The starting design is a 93-residue minibinder that lays its first strand alongside a strand of TDP-fucosamine acetyltransferase, with its second strand and third helix packed against the target nearby. All structures and binding outcomes here come from computation, not measurement.

Target: MYILENDGVPSGCVAITHVDEATAQLRFYFLEPEMRGLGAGHKLLDMAIDFCKEKKYERVFLWTFSTLMAARHLYGSKGFQITDTHENNDWGEPVLEERWDLEL

Starting binder: SIPDIDKWYLAMPEGNKVLAEVEQDGDILRIKPKGEPEEEIDISNLLKELKGLSYEEAIDKLARFIAKYIQKKYPKVTVDNVKKYLKVVFRPQ

Predicted starting complex, target first:
């Protein structure tokens, strides 16, 4: 039996960008249906963290919305900690953005 | 024009698998489709070509360059997929 659907079609990405010699920034982009694949998120995040360690960064950070509970659990499980918050005031309903940092 | 970022890494998943990894380190681009040897390419000439282009033109050109290597193993990976992911790295100003 062959499972041919979506084989070889990417479901998002993880990116690391250089900020300075000590610091890298991480970003995730997931296609919406793949949010059920948190195991994939763990593997990708592990790969991104390992990349940062191999490049000798001292810390990696990301920004996320506080309402993304599955993502927040994922980051916390790797030892990321909230280090900053930013409140965007949409009229009547503020949106909280969070910075999460991991010491490497 | 495209932001002046020359150190970045990008992984492209499908479910629990990583289809390809791409890294730029200055003038060197490293592309590794899953199960294939990593290719290391001097892109100094490509970078010069990108410098005079608009943001969208530069992203498109870089995406086409990268996709060419990935499509050897994963022909269903589109240039548009790679463009979306490069825009995660190279956010517009």
């Amino acid at each position: 039996m062959y499972i041919l659907e979506n084989d070889g079609v990417p479901s998002g990405c993880v990116a690391i960008t250089h900020v300075d010699e000590a610091t890298a920034q991480l970003r995730f982009y997931f296609l919406e249906p793949e949010m059920r694949g948190l195991g994939a998120g763990h593997k990708l995040l592990d790969m991104a963290i390992d990349f940062c360690k191999e490049k000798k960064y001292e810390r990696v950070f990301l920004w996320t919305f506080s309402t993304l509970m599955a993502a927040r659990h994922l980051y916390g499980s790797k030892g990321f900690q909230i280090t900053d918050t930013h409140e965007n005031n949409d009229w009547g309903e503020p949106v909280l953005e969070e910075r999460w940092d991991l010491e490497l | 024009s495209i932001p002046d970022i020359d150190k970045w890494y990008l992984a492209m998943p499908e479910g629990n698998k990583v289809l390809a990894e791409v890294e730029q380190d200055g003038d060197i681009l490293r592309i590794k489709p899953k199960g294939e040897p990593e290719e290391e390419i001097d892109i100094s000439n490509l970078l010069k070509e990108l410098k005079g282009l608009s943001y969208e033109e530069a992203i498109d050109k870089l995406a086409r360059f990268i996709a060419k290597y990935i499509q050897k193993k994963y022909p269903k990976v589109t240039v548009d997929n790679v463009k979306k992911y490069l825009k995660v790295v190279f956010r517009p100003q």

Binder residues Lys7, Tyr9, Ala11 and Pro13 pair backbone to backbone with target His18, Ile16, Val14 and Ser11. The binder's second strand meets target Met47, Phe51 and Lys55, while its third helix covers target Pro10, Cys13 and Tyr29.

The first variant, Lys7Ala/Tyr9Met, changes two paired binder residues: Lys7 rests against target His18, and Tyr9 against target Ile16 and Phe51. It is a much poorer predicted binder, with no reliable placement on the target. The strand may need side-chain packing as well as hydrogen bonds, though neither mutation is isolated.

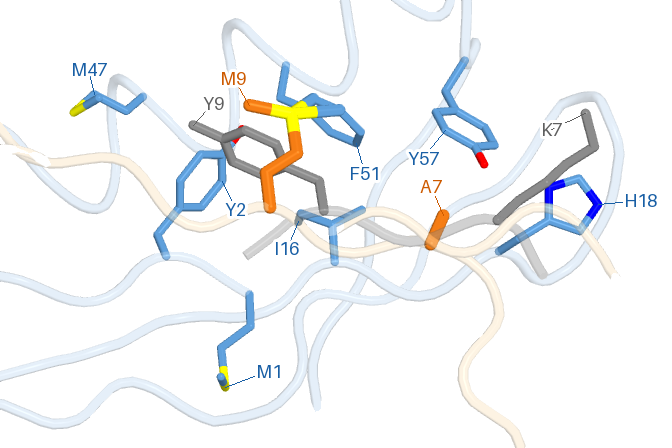
Lys7Ala/Tyr9Met, with old side chains in gray, new ones in orange, and target residues including Ile16, His18 and Phe51 in blue. Each close-up shows one of several predicted models, with close polar atoms joined by dashes; the text counts only contacts that most of the models share.

Glu23Arg/Asn81Ser replaces a glutamate that touches target Phe51 and forms a salt bridge with Lys55, and an asparagine lying against target Pro10. The result is a predicted loss. Arg23 bridges to target Glu54 but brings positive charge near Lys55, while Ser81 hardly reaches Pro10. Repulsion or thinner packing could outweigh the salt bridges gained.

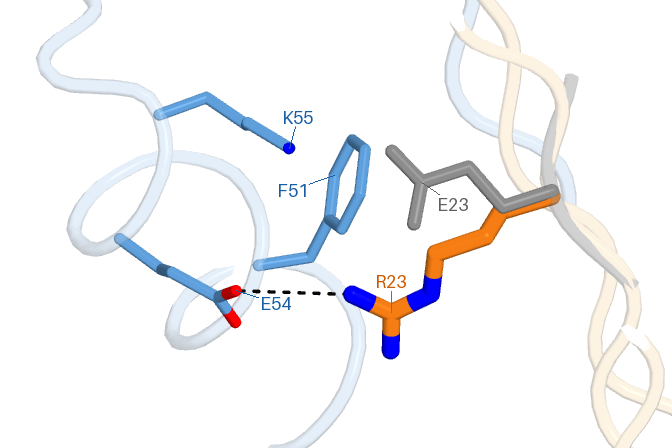
Glu23Arg beside target Phe51, Glu54 and Lys55.

Arg91Glu reverses the charge of a binder loop residue that leans on the similarly charged target Arg27. Predicted binding is essentially unchanged. Glu91 hydrogen-bonds to Arg27 through its backbone and forms no salt bridge, suggesting that charge matters little here.

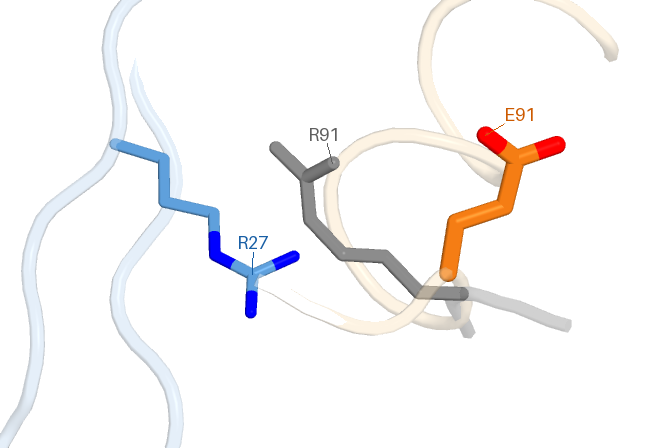
Arg91Glu next to target Arg27.

In Glu14Phe/Val89Tyr, the original glutamate contacts target Asp7 and Val9 and hydrogen-bonds to the Gly8 backbone, while the valine only grazes target Ala15, Thr17 and Arg27. The predicted loss is large. Tyr89 engages those neighbors, but Phe14 makes little contact, the binder shifts, and its Pro13 stops pairing with target Ser11. The new helix contacts seem to come at the strand's expense.

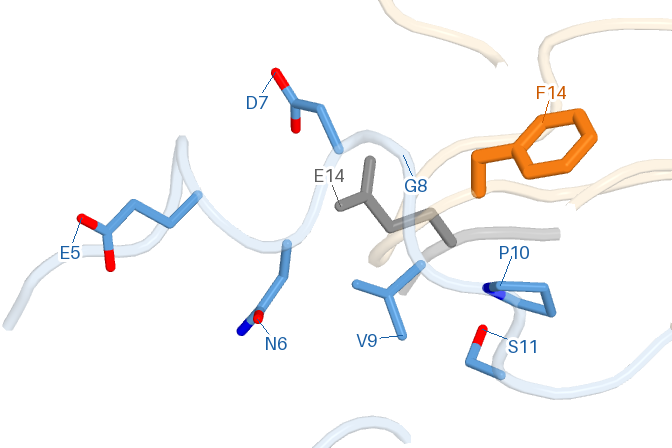
Glu14Phe and the target segment from Glu5 to Ser11.

Glu14Leu/Val89Pro alters the same loop-bound glutamate and lightly engaged valine. It is a far poorer predicted binder and cannot be positioned with confidence. Leucine has no side-chain hydrogen bond to offer and proline can distort a helix, so either could be responsible.

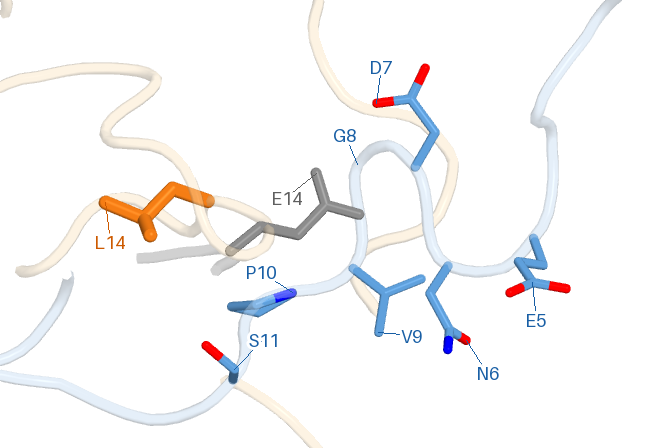
Glu14Leu, overlaid on the earlier design's pose, near target Asp7, Gly8 and Val9.

Asn81Phe puts an aromatic ring where the binder's asparagine meets target Pro10. This brings a large predicted loss and leaves the binding arrangement uncertain. The rigid ring may be too bulky for the space.

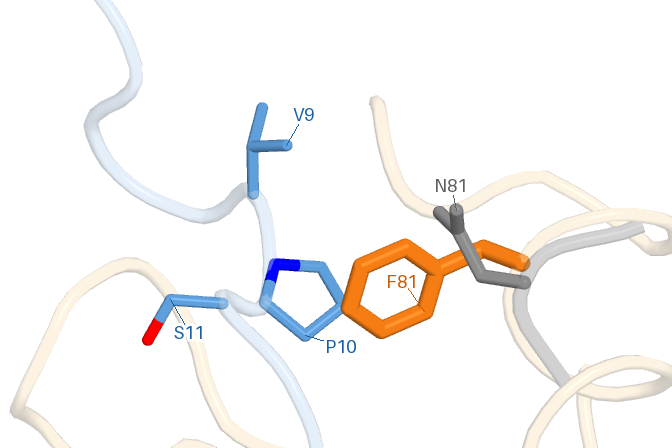
Asn81Phe, overlaid on the earlier design's pose, beside target Val9, Pro10 and Ser11.

Glu14Asp shortens the side chain that contacts target Asp7, Gly8 and Val9. It is a better predicted binder and becomes the best design so far. Asp14 keeps the Gly8 hydrogen bond, remains near the like charge of Asp7 and gives up packing against Val9. These contacts do not explain the gain.

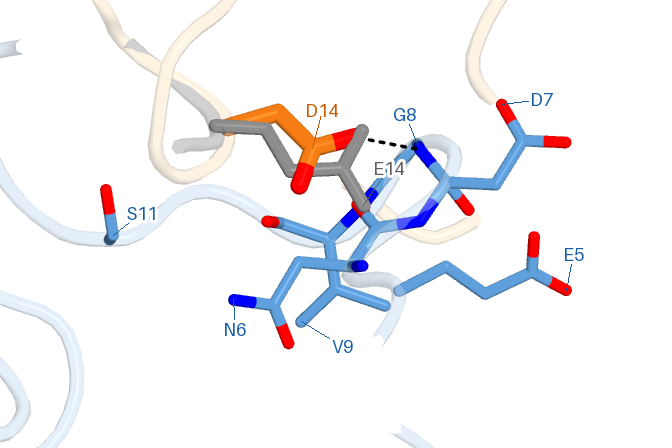
Glu14Asp with target Asp7, Gly8 and Val9.

With Asp14 carried forward, Lys7Phe/Asn16Phe replaces the lysine on target His18 and a loop asparagine hydrogen-bonded to the backbone of target Ala40. A large predicted loss follows, with no dependable model of the complex. Losing that bond or accommodating either ring might be the cause.

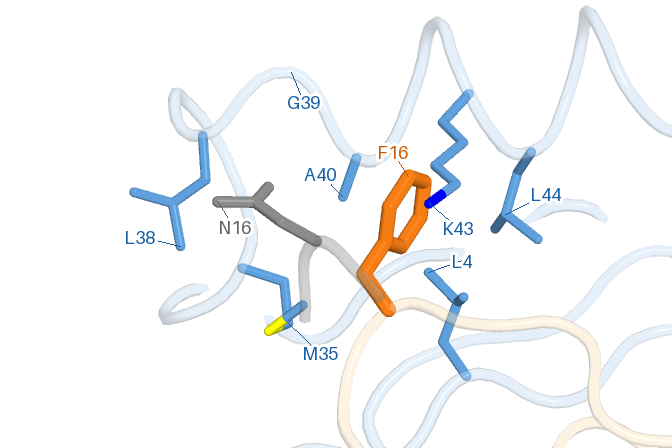
Asn16Phe near target Ala40, Lys43 and Leu44.

Lys7Ser/Lys17His exchanges the lysine on target His18 and another that just brushes target Asp7. This is a poorer predicted binder than the best design so far. Ser7 retains both pairing and packing with His18, and His17 only skims target Lys43, so the contacts offer no clear reason.

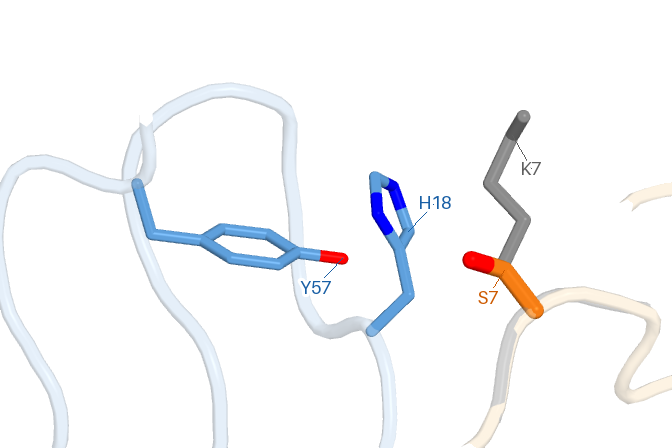
Lys7Ser with target His18 and Tyr57.

Lys7Asn/Ala11Leu changes the binder residues paired with target His18 and Val14. The predicted loss is large, and no trustworthy placement emerges. Asparagine's low preference for strands could contribute, but its effect cannot be separated from the leucine's.

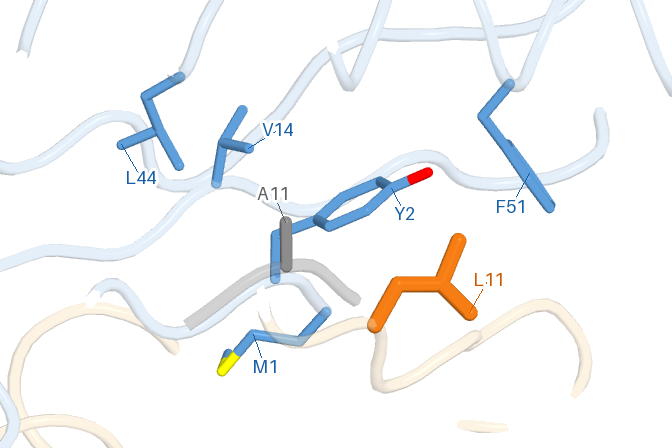
Ala11Leu among target Val14, Leu44 and Phe51.

Trp8Phe/Arg91Glu shrinks the ring resting on target Thr17 and reverses the charge beside target Arg27. It is a much poorer predicted binder. Phe8 scarcely reaches Thr17, binder Leu10 loses target Ala15, and Glu91 again bonds to Arg27 through its backbone. Since Arg91Glu alone is neutral in the starting design, the missing tryptophan is the likelier cause.

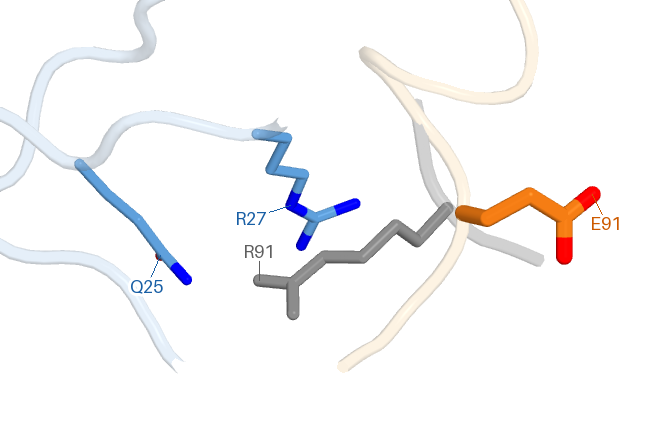
Arg91Glu with target Gln25 and Arg27.

Lys7Trp/Tyr85Asn replaces the lysine on target His18 and a tyrosine that spans target Pro10, Gly12, Cys13, Tyr29 and Leu31, hydrogen-bonding to the Gly12 backbone. The outcome is a large predicted loss, without a credible bound arrangement. A small polar asparagine probably cannot cover this largely nonpolar patch, although Trp7 may share the blame.

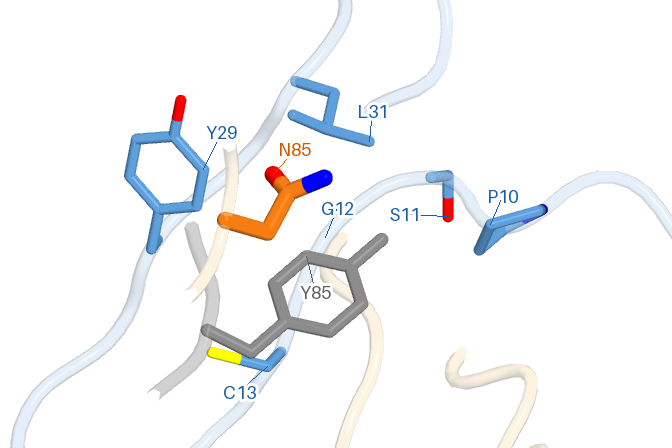
Tyr85Asn, overlaid on the earlier design's pose, facing target Pro10, Gly12, Cys13, Tyr29 and Leu31.

In Pro13Phe/Asp14Ser, the outgoing proline pairs with target Ser11 and touches Gly12 and Leu44, while the aspartate bonds to target Gly8 beside Asp7. This is a predicted gain, and both mutations are kept. Phe13 adds backbone pairing with target Gly12 and reaches Cys13 and Phe30. Ser14 bonds to the target's Val9 backbone, and binder Lys17 forms a salt bridge with target Asp7. Phenylalanine supplies a ring and the backbone NH that proline lacks, while serine removes a like charge, so both plausibly help.

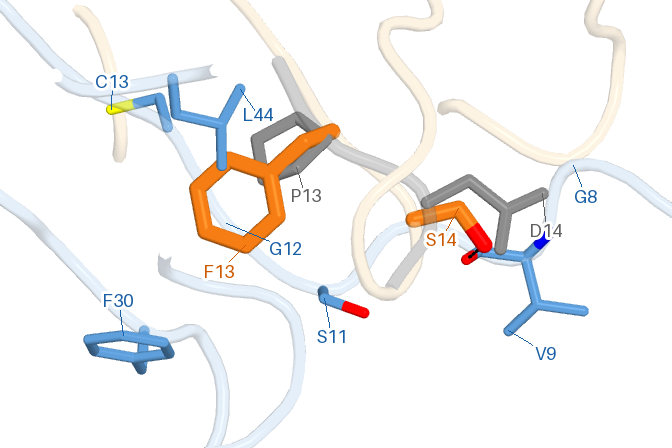
Pro13Phe/Asp14Ser with target Val9, Ser11, Gly12, Phe30 and Leu44.

Asn81Ile/Tyr85Phe makes the binder's third helix less polar, where Asn81 touches target Pro10 and Tyr85 bonds to target Gly12 while covering Cys13, Tyr29 and Leu31. It is a better predicted binder and becomes the best design so far. Ile81 contacts both Pro10 and Leu31, and Phe85 loses the hydrogen bond but keeps the ring's packing and adds Pro10. Together they probably match this nonpolar surface more closely.

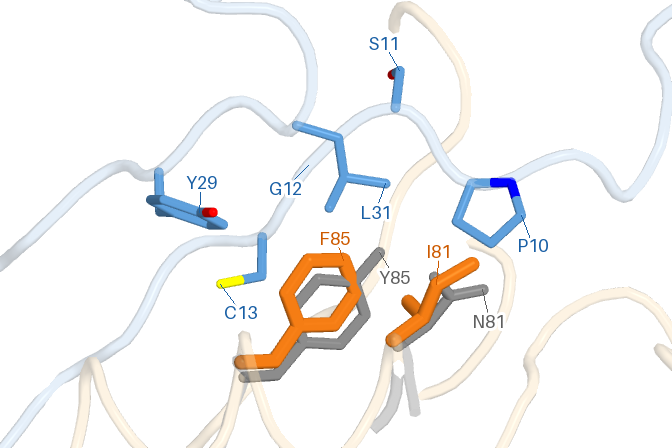
Asn81Ile/Tyr85Phe against target Pro10, Gly12, Cys13, Tyr29 and Leu31.

Lys7Glu/Ala11Phe alters the lysine on target His18 and an alanine whose only contact is backbone pairing with target Val14. Predicted binding stays about level, and the variant is set aside. Glu7 keeps the His18 contacts. Phe11 fits against target Val14, Ile16, Met47 and Phe51, but binder Val18 and Glu23 lose their hold on the target helix, which may cancel the benefit.

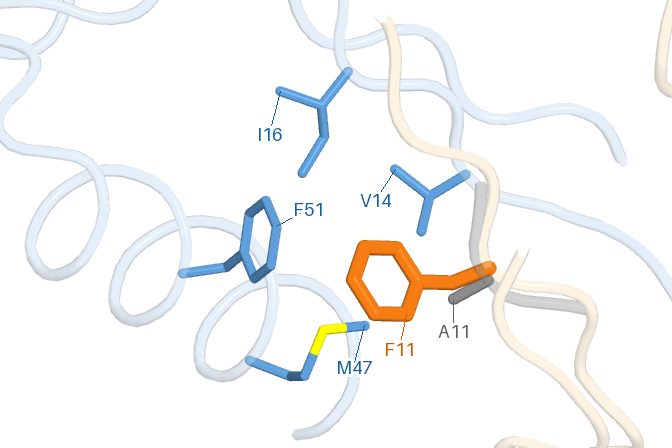
Ala11Phe among target Val14, Ile16, Met47 and Phe51.

Ile81Leu moves the branch point of the side chain touching target Pro10 and Leu31. There is no clear predicted gain or loss, so Ile81 stays. Leucine reaches the same residues, suggesting that size and nonpolar character matter more than exact shape.

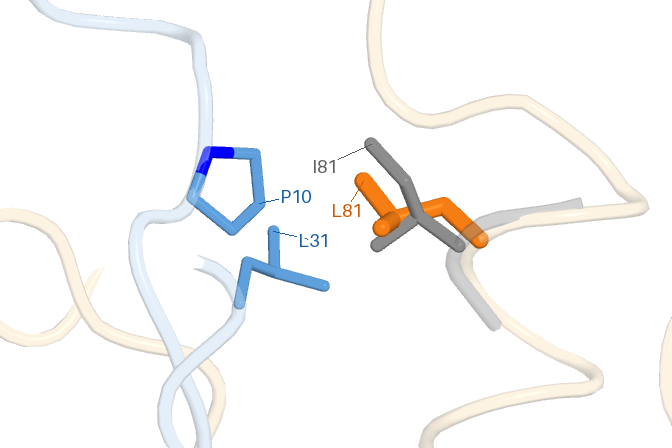
Ile81Leu beside target Pro10 and Leu31.

Phe13Val removes the ring lying against target Gly12, Cys13, Phe30 and Leu44. It is a comparable predicted binder, and Phe13 is retained. Val13 loses Cys13 and Phe30 but preserves backbone pairing with target Ser11 and Gly12. The earlier gain therefore probably owes more to that pairing, or to Ser14, than to the ring.

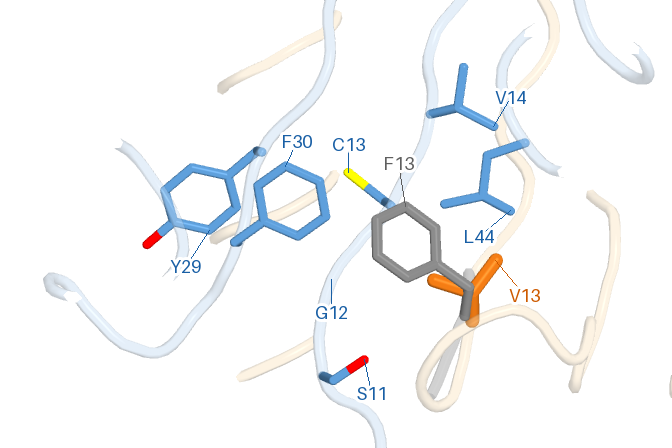
Phe13Val with target Ser11, Gly12, Phe30 and Leu44.

The best design overall carries Pro13Phe/Glu14Ser/Asn81Ile/Tyr85Phe. It is a much better predicted binder than the start, with a confidently modelled interface.

Final binder: SIPDIDKWYLAMFSGNKVLAEVEQDGDILRIKPKGEPEEEIDISNLLKELKGLSYEEAIDKLARFIAKYIQKKYPKVTVDIVKKFLKVVFRPQ

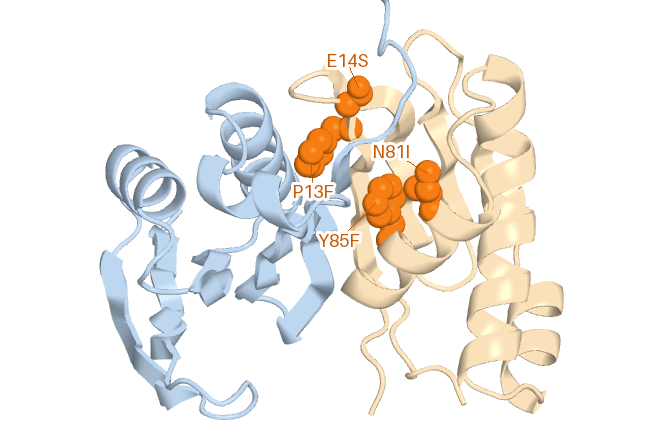
The final complex, with the target in pale blue, the binder in pale orange and the side chains that differ from the start as orange spheres.

The predictions favor a binder whose first strand pairs with the target from Ser11 to His18. On that strand, they support keeping Trp8 against target Thr17 and, less certainly, Tyr9 against target Ile16 and Phe51. Binder position 13 suits a nonpolar residue with a backbone NH, such as phenylalanine or valine, and position 14 a short polar side chain that can bond to the target loop's backbone. On the binder helix, the favored combination is isoleucine or leucine at 81 with phenylalanine at 85, covering the patch around target Pro10 and Leu31.

The predictions argue against phenylalanine at binder position 81. Large hydrophobic residues at 14, a small polar residue at 85, proline at 89 and arginine at 23 also look unfavorable, though each appears only alongside another mutation. Binder Lys7 is never changed alone, so its role remains open, and reversing the charge at 91 brings no predicted benefit.